The binder, a nanobody, covers a largely hydrophobic stretch of helices and an adjoining acidic loop on a putative TetR-family transcriptional regulator from Corynebacterium. Nothing here was measured: every structure and every effect on binding is a model's prediction.

The target sequence is MRAEAHENRQAILIAAWRMFSTVGIDVSMRTIASEAGVGIGTLYRHFPTKQDLLTGLFDYGRERLIDIIDRHTAGWENAQQATEAWSSFVHSVAELQLGAIATQVVPTIVENLDFEADLVPRMNELMEQLERVLHRARRWNLLREDVDALHFHLGLAAITRPLPDTAQQFVPNYQPWLVETYIRGLKP

The starting nanobody is QVQLQESGGGLVQAGGSLRLSCAASGSVSSINSMGWYRQAPGKLRELVAAILSNGKTNYADSVKGRFTISRDNAKNTVYLQMNSLKAEDTAVYYCNAKIIVGLFVLNYWGQGTQVTVSS

A model of the two together, with the target as the first chain:
Amino acid sequence: MRAEAHENRQAILIAAWRMFSTVGIDVSMRTIASEAGVGIGTLYRHFPTKQDLLTGLFDYGRERLIDIIDRHTAGWENAQQATEAWSSFVHSVAELQLGAIATQVVPTIVENLDFEADLVPRMNELMEQLERVLHRARRWNLLREDVDALHFHLGLAAITRPLPDTAQQFVPNYQPWLVETYIRGLKP
Amino acid sequence: QVQLQESGGGLVQAGGSLRLSCAASGSVSSINSMGWYRQAPGKLRELVAAILSNGKTNYADSVKGRFTISRDNAKNTVYLQMNSLKAEDTAVYYCNAKIIVGLFVLNYWGQGTQVTVSS
């Protein structure tokens, strides 16, 4: 596999992620190809159907979240470091905007994958990894006991929904501000 | 919250048939998958059959061709028709419902119903 082909696949996934987060799942394959800077033929070579693209996008999002989790497994040696690690973690996850992807992509790919054998174990594994970070935050008194991974995910997804382009012009930096407010609210 | 109510278990001769039913109540419109797992003494709980909201089905290899899962969407009920039963099918059968919320899979379980296949 050539390095150029790998770069094209990533460019397509990055463009698709951005378009689905802002425009929605109905955006055309041609629009995604244009946004990625590739020809439509190249896009279809990597993703023969829209369902193939959505599956790739789910895996792309999983990899990004796992990377964030992995980068925050160390650095919890004292209260100051733990506070910084927790804040960095929450802000990093918020920037993924997983809420938009989860509500639009996951329901669609359930229909196209072996749900019981493939998707469920992958989702469970990801959530177990997330819970381990939350457990560390609880041990450092940064996360209240009544917030589990589901509550954390739903709350963060709710407050990080993308704003329309026009609204973003009027309320810049609102999401980071609200995420910080959420972090304060999560304290015991 | 989803509550599951199972029925239809019992004692049956090898080669016979049983039909299990599982009625779901509560947040039923959110259910992504319903199905049956079973657990024999000394064994781990294993998937028997599942049916997705789109009608797609999955079966364990050991029951393919003998068991059929179906759904009545109007009643939010799934059925497991078990034909050509064998002694190794003896187990407690559990109804399961799965709801996907964001990146999470929530599992709901029934109380289980005993199926005993006599030789």

Residues are numbered sequentially along each chain, not by an antibody scheme. Every swap is in the binder, and each mutant is built on and compared with the baseline, the best design so far.

Gly102, in the binder's CDR3, only grazes the target's Ala102, Val106, Met123 and His153. Can G102D out-bind the baseline? Yes, by prediction it can, and it becomes the baseline. Asp102 rests against the target's Ala102 and hydrogen-bonds to His153. That side-chain bond probably outweighs a few losses, including one from the backbone of the binder's Leu103 to the same histidine.

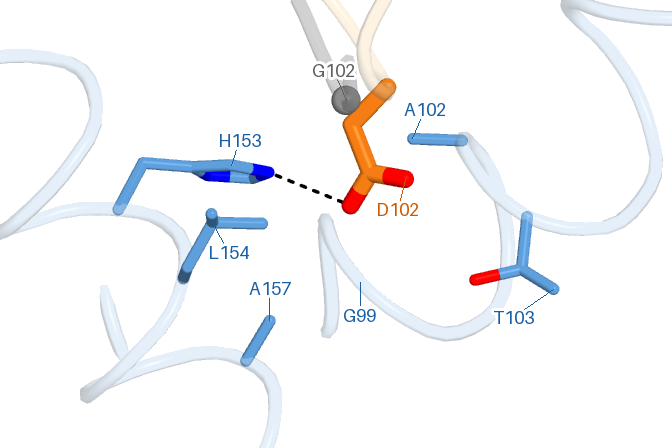
G102D near the target's Ala102, Thr103 and His153, with the old side chain gray, the new one orange and target residues blue. These views use one predicted model apiece and draw its polar contacts as dashes; only those that persist from model to model count as bonds in the text.

The binder's Leu106, also in CDR3, leans on the target's Leu150. Where does L106F land relative to the baseline? Far below it in predicted affinity. The ring still meets Leu150, but the binder's Val101 loses the target's Leu154, suggesting that the extra bulk disturbs the loop.

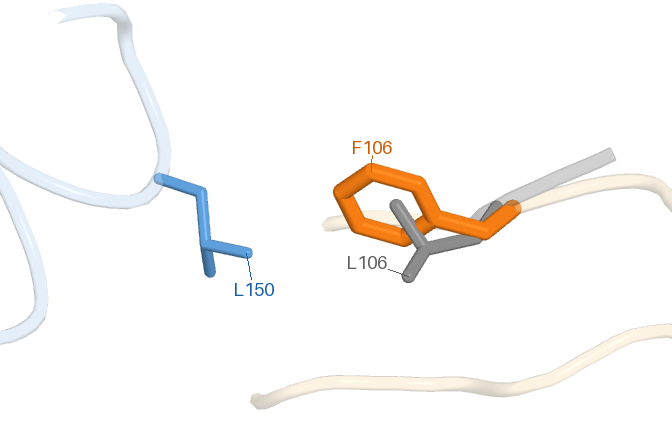
L106F beside the target's Leu150.

Imagine S33I + L106F, replacing both CDR1's Ser33, which touches the target's Phe115, and the leucine against Leu150. How would affinity compare? It is predicted to be much lower. Ile33 keeps Phe115 and Phe106 adds the target's Met127 and Ala149, but other contacts slip, including the one between the binder's Phe104 and Leu150. L106F is costly alone, so the isoleucine's share is unclear.

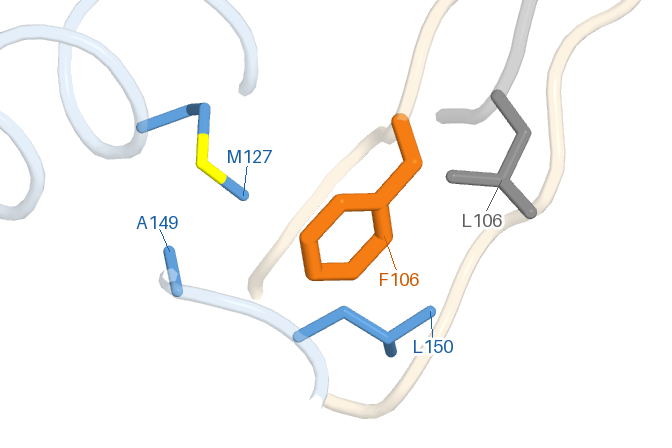
L106F among the target's Met127, Ala149 and Leu150.

In CDR3, Ile100 touches the target's Val110, Phe115 and Met123, while Phe104 nestles among its Met127, Leu130, Ala149, Leu150 and His153. Does I100F + F104L make a weaker binder? Yes, far weaker in the model, which cannot place this mutant reliably. Both side chains stay hydrophobic, so shape may matter, but neither swap can be singled out.

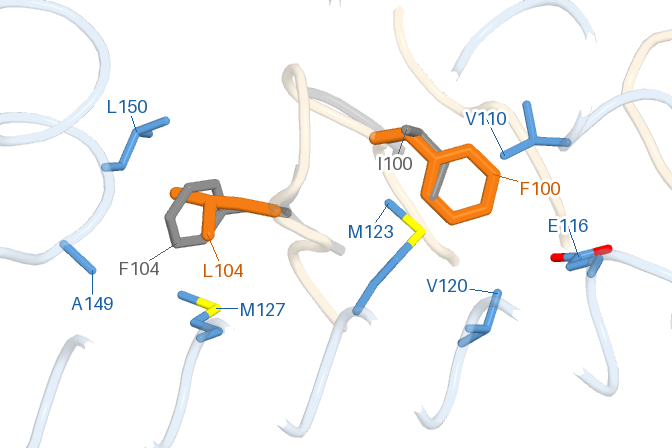
I100F + F104L with the target's Val110, Met123, Met127 and Leu150.

L106I rebranches the binder leucine that meets the target's Leu150. Is it better, worse or the same? About the same, as computed, so leucine stays. Isoleucine only brushes Leu150, which suggests that close contact here matters less than avoiding bulk.

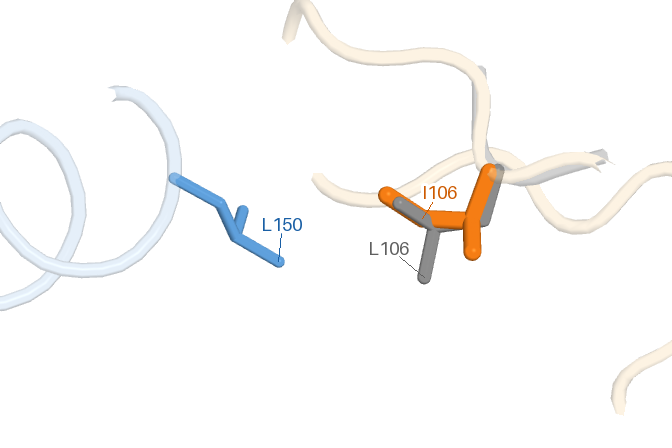
L106I beside the target's Leu150.

CDR3's Leu103 sits in a pocket formed by the target's Phe58, Leu98, Ala102, Leu126 and His153. Can L103R beat the baseline? No, it is predicted to fall far short. No trustworthy bound arrangement emerges, plausibly because arginine would have to shed water and bury its charge among mostly nonpolar groups.

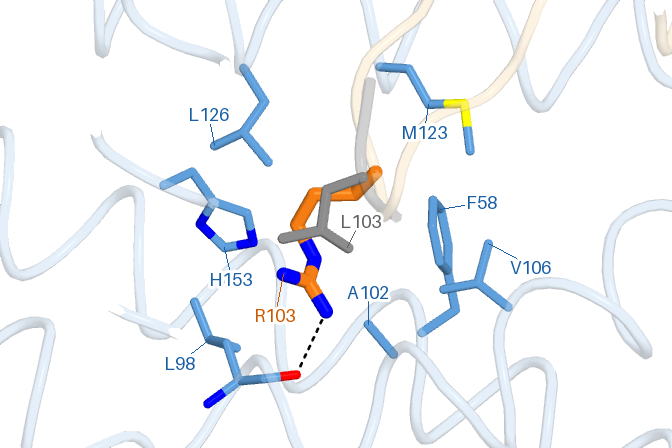
L103R with the target's Phe58, Leu98, Leu126 and His153.

Leu52, in CDR2, lies against the target's Phe115. Where does L52V land? Above the baseline in predicted binding, so it joins G102D. Valine keeps Phe115, while the target's Glu116 gains contact with the binder's Asn58 and loses a hydrogen bond from framework Tyr37. The shorter side chain may let the target's loop settle differently, though the contacts give no clear explanation.

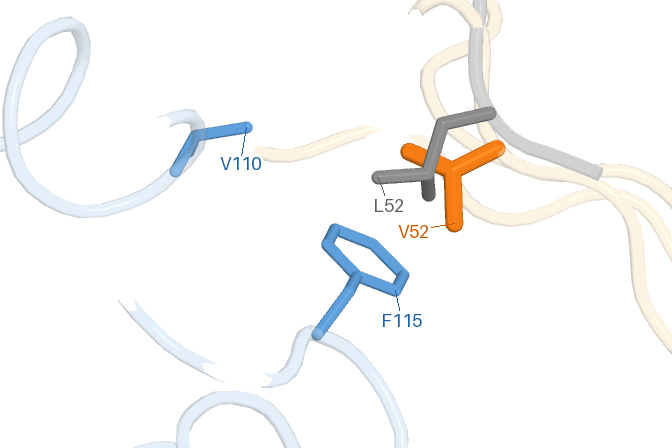
L52V near the target's Val110 and Phe115.

The binder's Ser33 now touches the target's Phe115 and hydrogen-bonds to its Glu116. Suppose the only change is S33E: what happens to affinity? The model expects it to drop. Glu33 touches both residues but puts a negative charge beside Glu116, and the binder's Asn58 loses a hydrogen bond to the target's Asp114. Trading a hydrogen bond for repulsion is the likely cost.

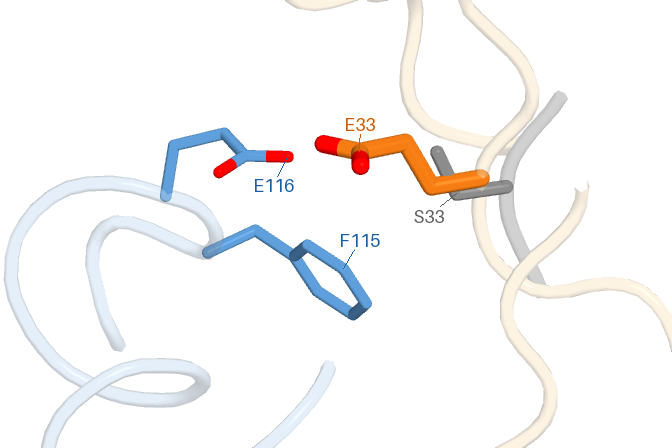
S33E beside the target's Phe115 and Glu116.

CDR2's Asn54 hardly reaches the target's Glu111, and the binder's Leu103 contacts the target's Phe58, Leu98, Ala102 and Leu126. Would N54T + L103E weaken binding? Yes, it is predicted to. Thr54 settles against Glu111, and Glu103 hydrogen-bonds to the target's His153 but gives up Phe58 and Leu98. The lost hydrophobic packing is a plausible cause, though the two swaps are not separated.

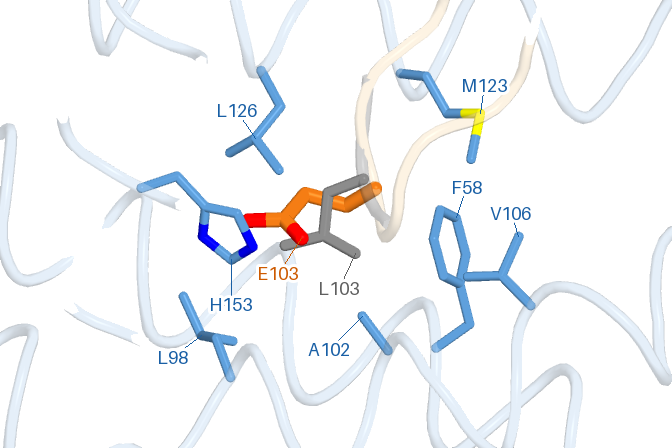
L103E with the target's Phe58, Leu98, Leu126 and His153.

S33D puts a shorter acid in place of the serine that touches the target's Phe115 and bonds to Glu116. Is that better, worse or the same? Worse, the model says. Aspartate keeps Phe115 but loses the hydrogen bond and sits close to Glu116, again pointing to repulsion between like charges.

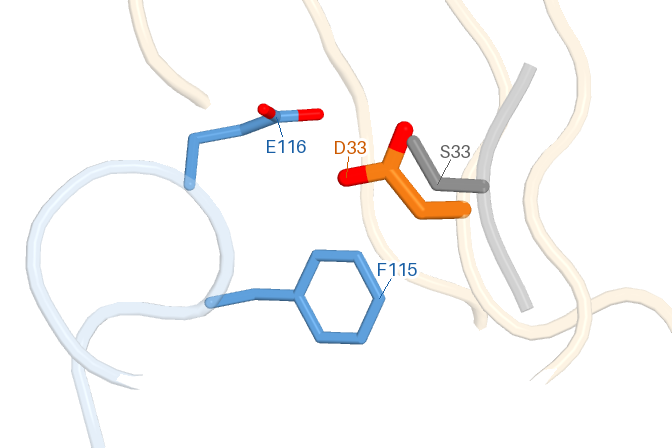
S33D beside the target's Phe115 and Glu116.

The binder's Asp102 touches the target's Ala102 and hydrogen-bonds to His153. Can D102V outdo the baseline? No, its predicted binding falls short. Valine keeps the alanine contact but loses the histidine. Since aspartate also beats glycine, the polar bond probably counts for more than simply filling the space.

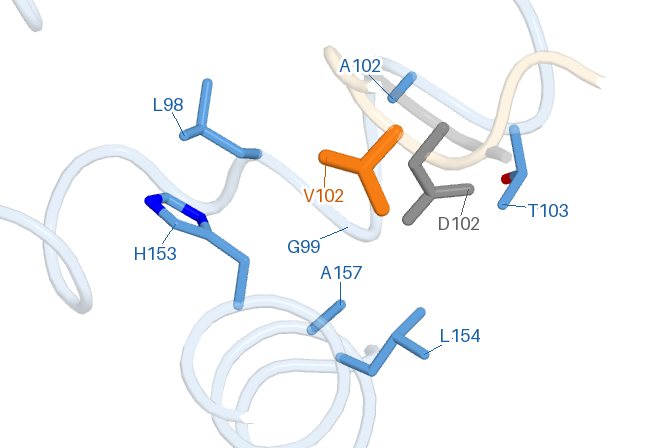
D102V near the target's Ala102, Thr103 and His153.

With Val52 in place, the binder's Leu106 still rests on the target's Leu150. Where does L106F land on this baseline? Far below it, as modelled. The ring adds the target's Met127, but the binder's Phe104 loses Ala149 and Leu150, and its Val101 loses Leu154. The ring seems to crowd its neighbors off the target.

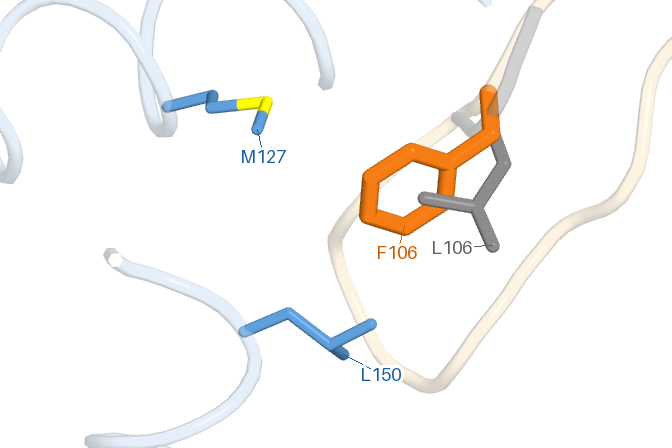
L106F with the target's Met127 and Leu150.

The binder's Ser33 meets the target's Phe115 and Glu116, and CDR2's Ala50 also touches Glu116. Picture S33L + A50R: how would affinity compare? The prediction is much lower. Arg50 forms a salt bridge with Glu116 and reaches the target's Leu113, but the serine's hydrogen bond is gone and binder positions 32, 33 and 52 all lose Phe115. Together, the two larger side chains appear to displace that ring.

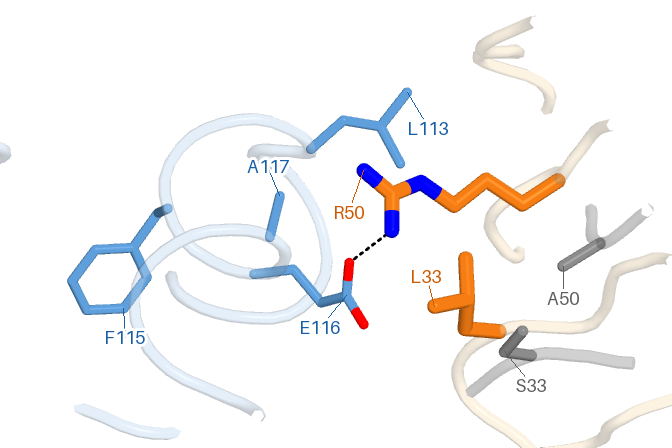
S33L + A50R with the target's Leu113, Phe115 and Glu116.

S33E + L103Q changes both the serine bonded to the target's Glu116 and the leucine in its Phe58 pocket. Is this mutant a weaker binder? Yes, it is predicted to be far weaker, and its position on the target is uncertain. S33E alone costs less, so glutamine probably adds a penalty by bringing a polar amide into oily surroundings.

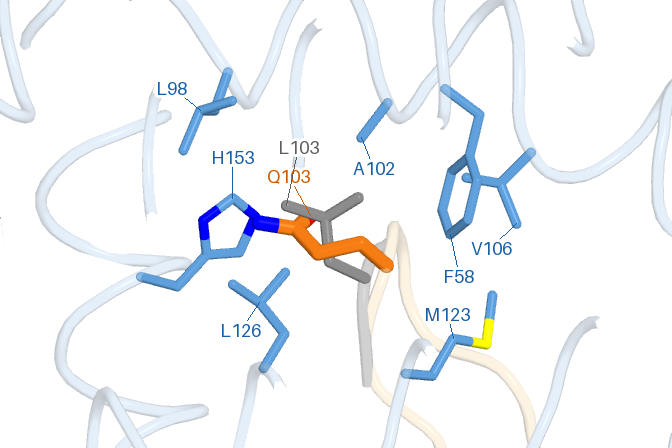
L103Q with the target's Phe58, Leu98, Leu126 and His153.

The binder's Phe104 fits among the target's Met127, Leu130, Ala149, Leu150 and His153. Is F104Y, which adds a hydroxyl, better, worse or the same? Worse, by prediction. Tyrosine touches the same residues, so the contacts do not explain it; perhaps the hydroxyl is buried without a partner.

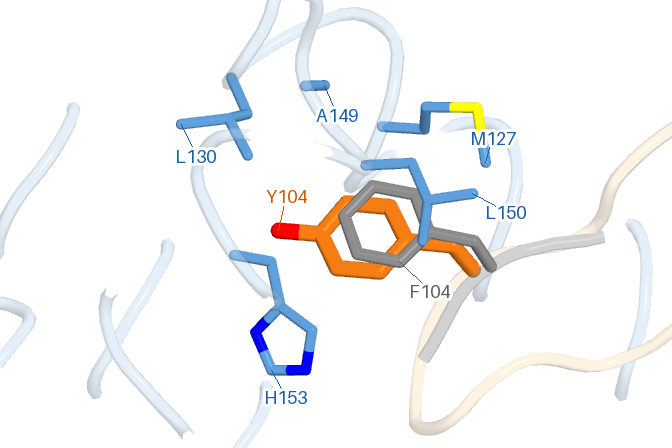
F104Y among the target's Met127, Leu130, Ala149, Leu150 and His153.

F104R replaces the same ring, lodged between the target's Met127 and His153, with a flexible, charged chain. Can it out-bind the baseline? No, it is expected to fall short. Arginine keeps Met127 and Leu150 and forms a salt bridge with the target's Asp148, but loses Leu130, Ala149 and His153, while neighboring CDR3 contacts shift. The ion pair apparently cannot repay the lost packing.

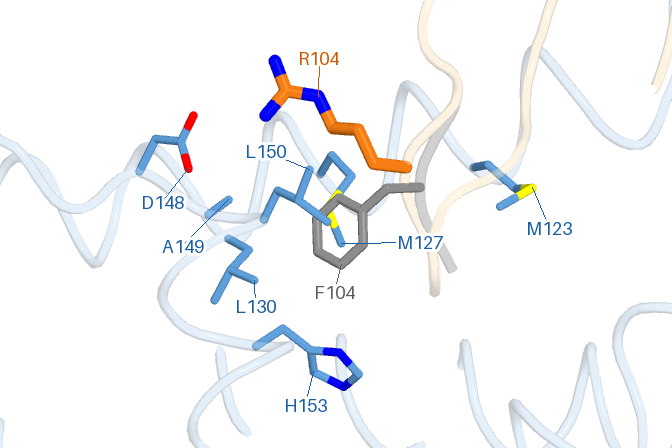
F104R with the target's Met127, Asp148 and Leu150.

CDR3's Val101 lies across the target's Leu150 and Leu154. Where does V101Y land? On par in predicted binding, so valine stays. Tyrosine keeps only Leu154, and small gains and losses nearby may cancel. This position seems to have room for a ring without profiting from one.

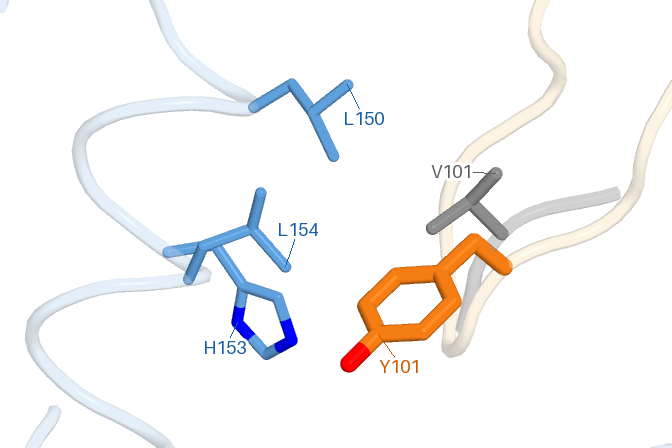
V101Y near the target's Leu150, His153 and Leu154.

The binder's Ile100 touches the target's Phe115 and Met123, and its Leu103 touches the target's Phe58, Leu98, Ala102 and Leu126. Imagine I100L + L103Y: how would affinity compare? It is predicted to be higher, and both swaps are kept. Leu100 meets the target's Val106, Phe115 and Leu119. Tyr103 retains the leucine's partners, adds the target's Gly61, Arg62 and Met123, and hydrogen-bonds to the backbone of Phe58. A fuller pocket with a satisfied hydroxyl is an attractive explanation, but neither swap is tested alone.

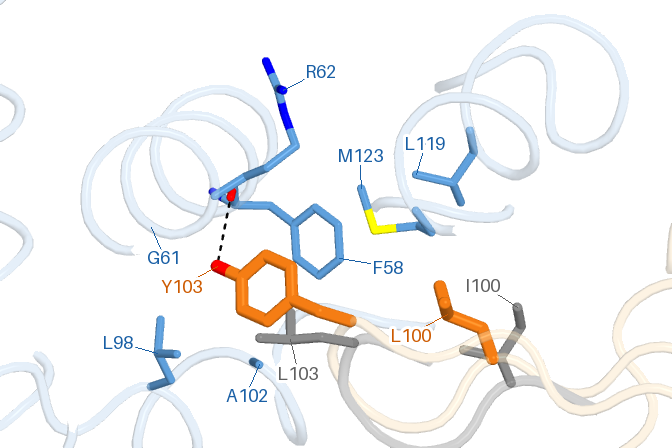
I100L + L103Y with the target's Phe58, Gly61, Arg62, Leu119 and Met123.

The best design overall carries L52V + I100L + G102D + L103Y. It is predicted to bind far better than the start, and its interface is modelled with confidence.

Its sequence is QVQLQESGGGLVQAGGSLRLSCAASGSVSSINSMGWYRQAPGKLRELVAAIVSNGKTNYADSVKGRFTISRDNAKNTVYLQMNSLKAEDTAVYYCNAKILVDYFVLNYWGQGTQVTVSS

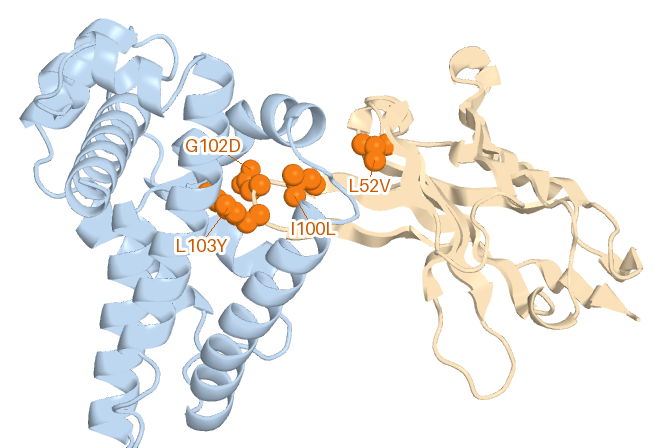
The final complex, with the target pale blue, the binder pale orange and the side chains that differ from the start as orange spheres.

On the target's helices, the predictions favor a mostly hydrophobic CDR3 with well-placed polar groups. Binder position 104 does best with phenylalanine. Position 103 suits leucine or, alongside Leu100, a tyrosine that reaches the backbone of the target's Phe58. Position 102 favors aspartate, bonded to the target's His153 and, in the final design, its Thr103. Position 106 accepts leucine or isoleucine, and 101 valine or tyrosine.

At the target's loop, the predictions favor compact side chains around Phe115, namely the binder's Ser33 and Val52, and complementary partners for the acids: the binder's Ser33 and Lys98 for Glu116, and its Lys56 and Asn58 for Asp114. They disfavor an acid at binder position 33, added bulk at 33 and 50 together, phenylalanine at 106, charged or amide side chains at 103, and tyrosine or arginine at 104. Here a new salt bridge does not make up for lost hydrophobic packing in the predictions.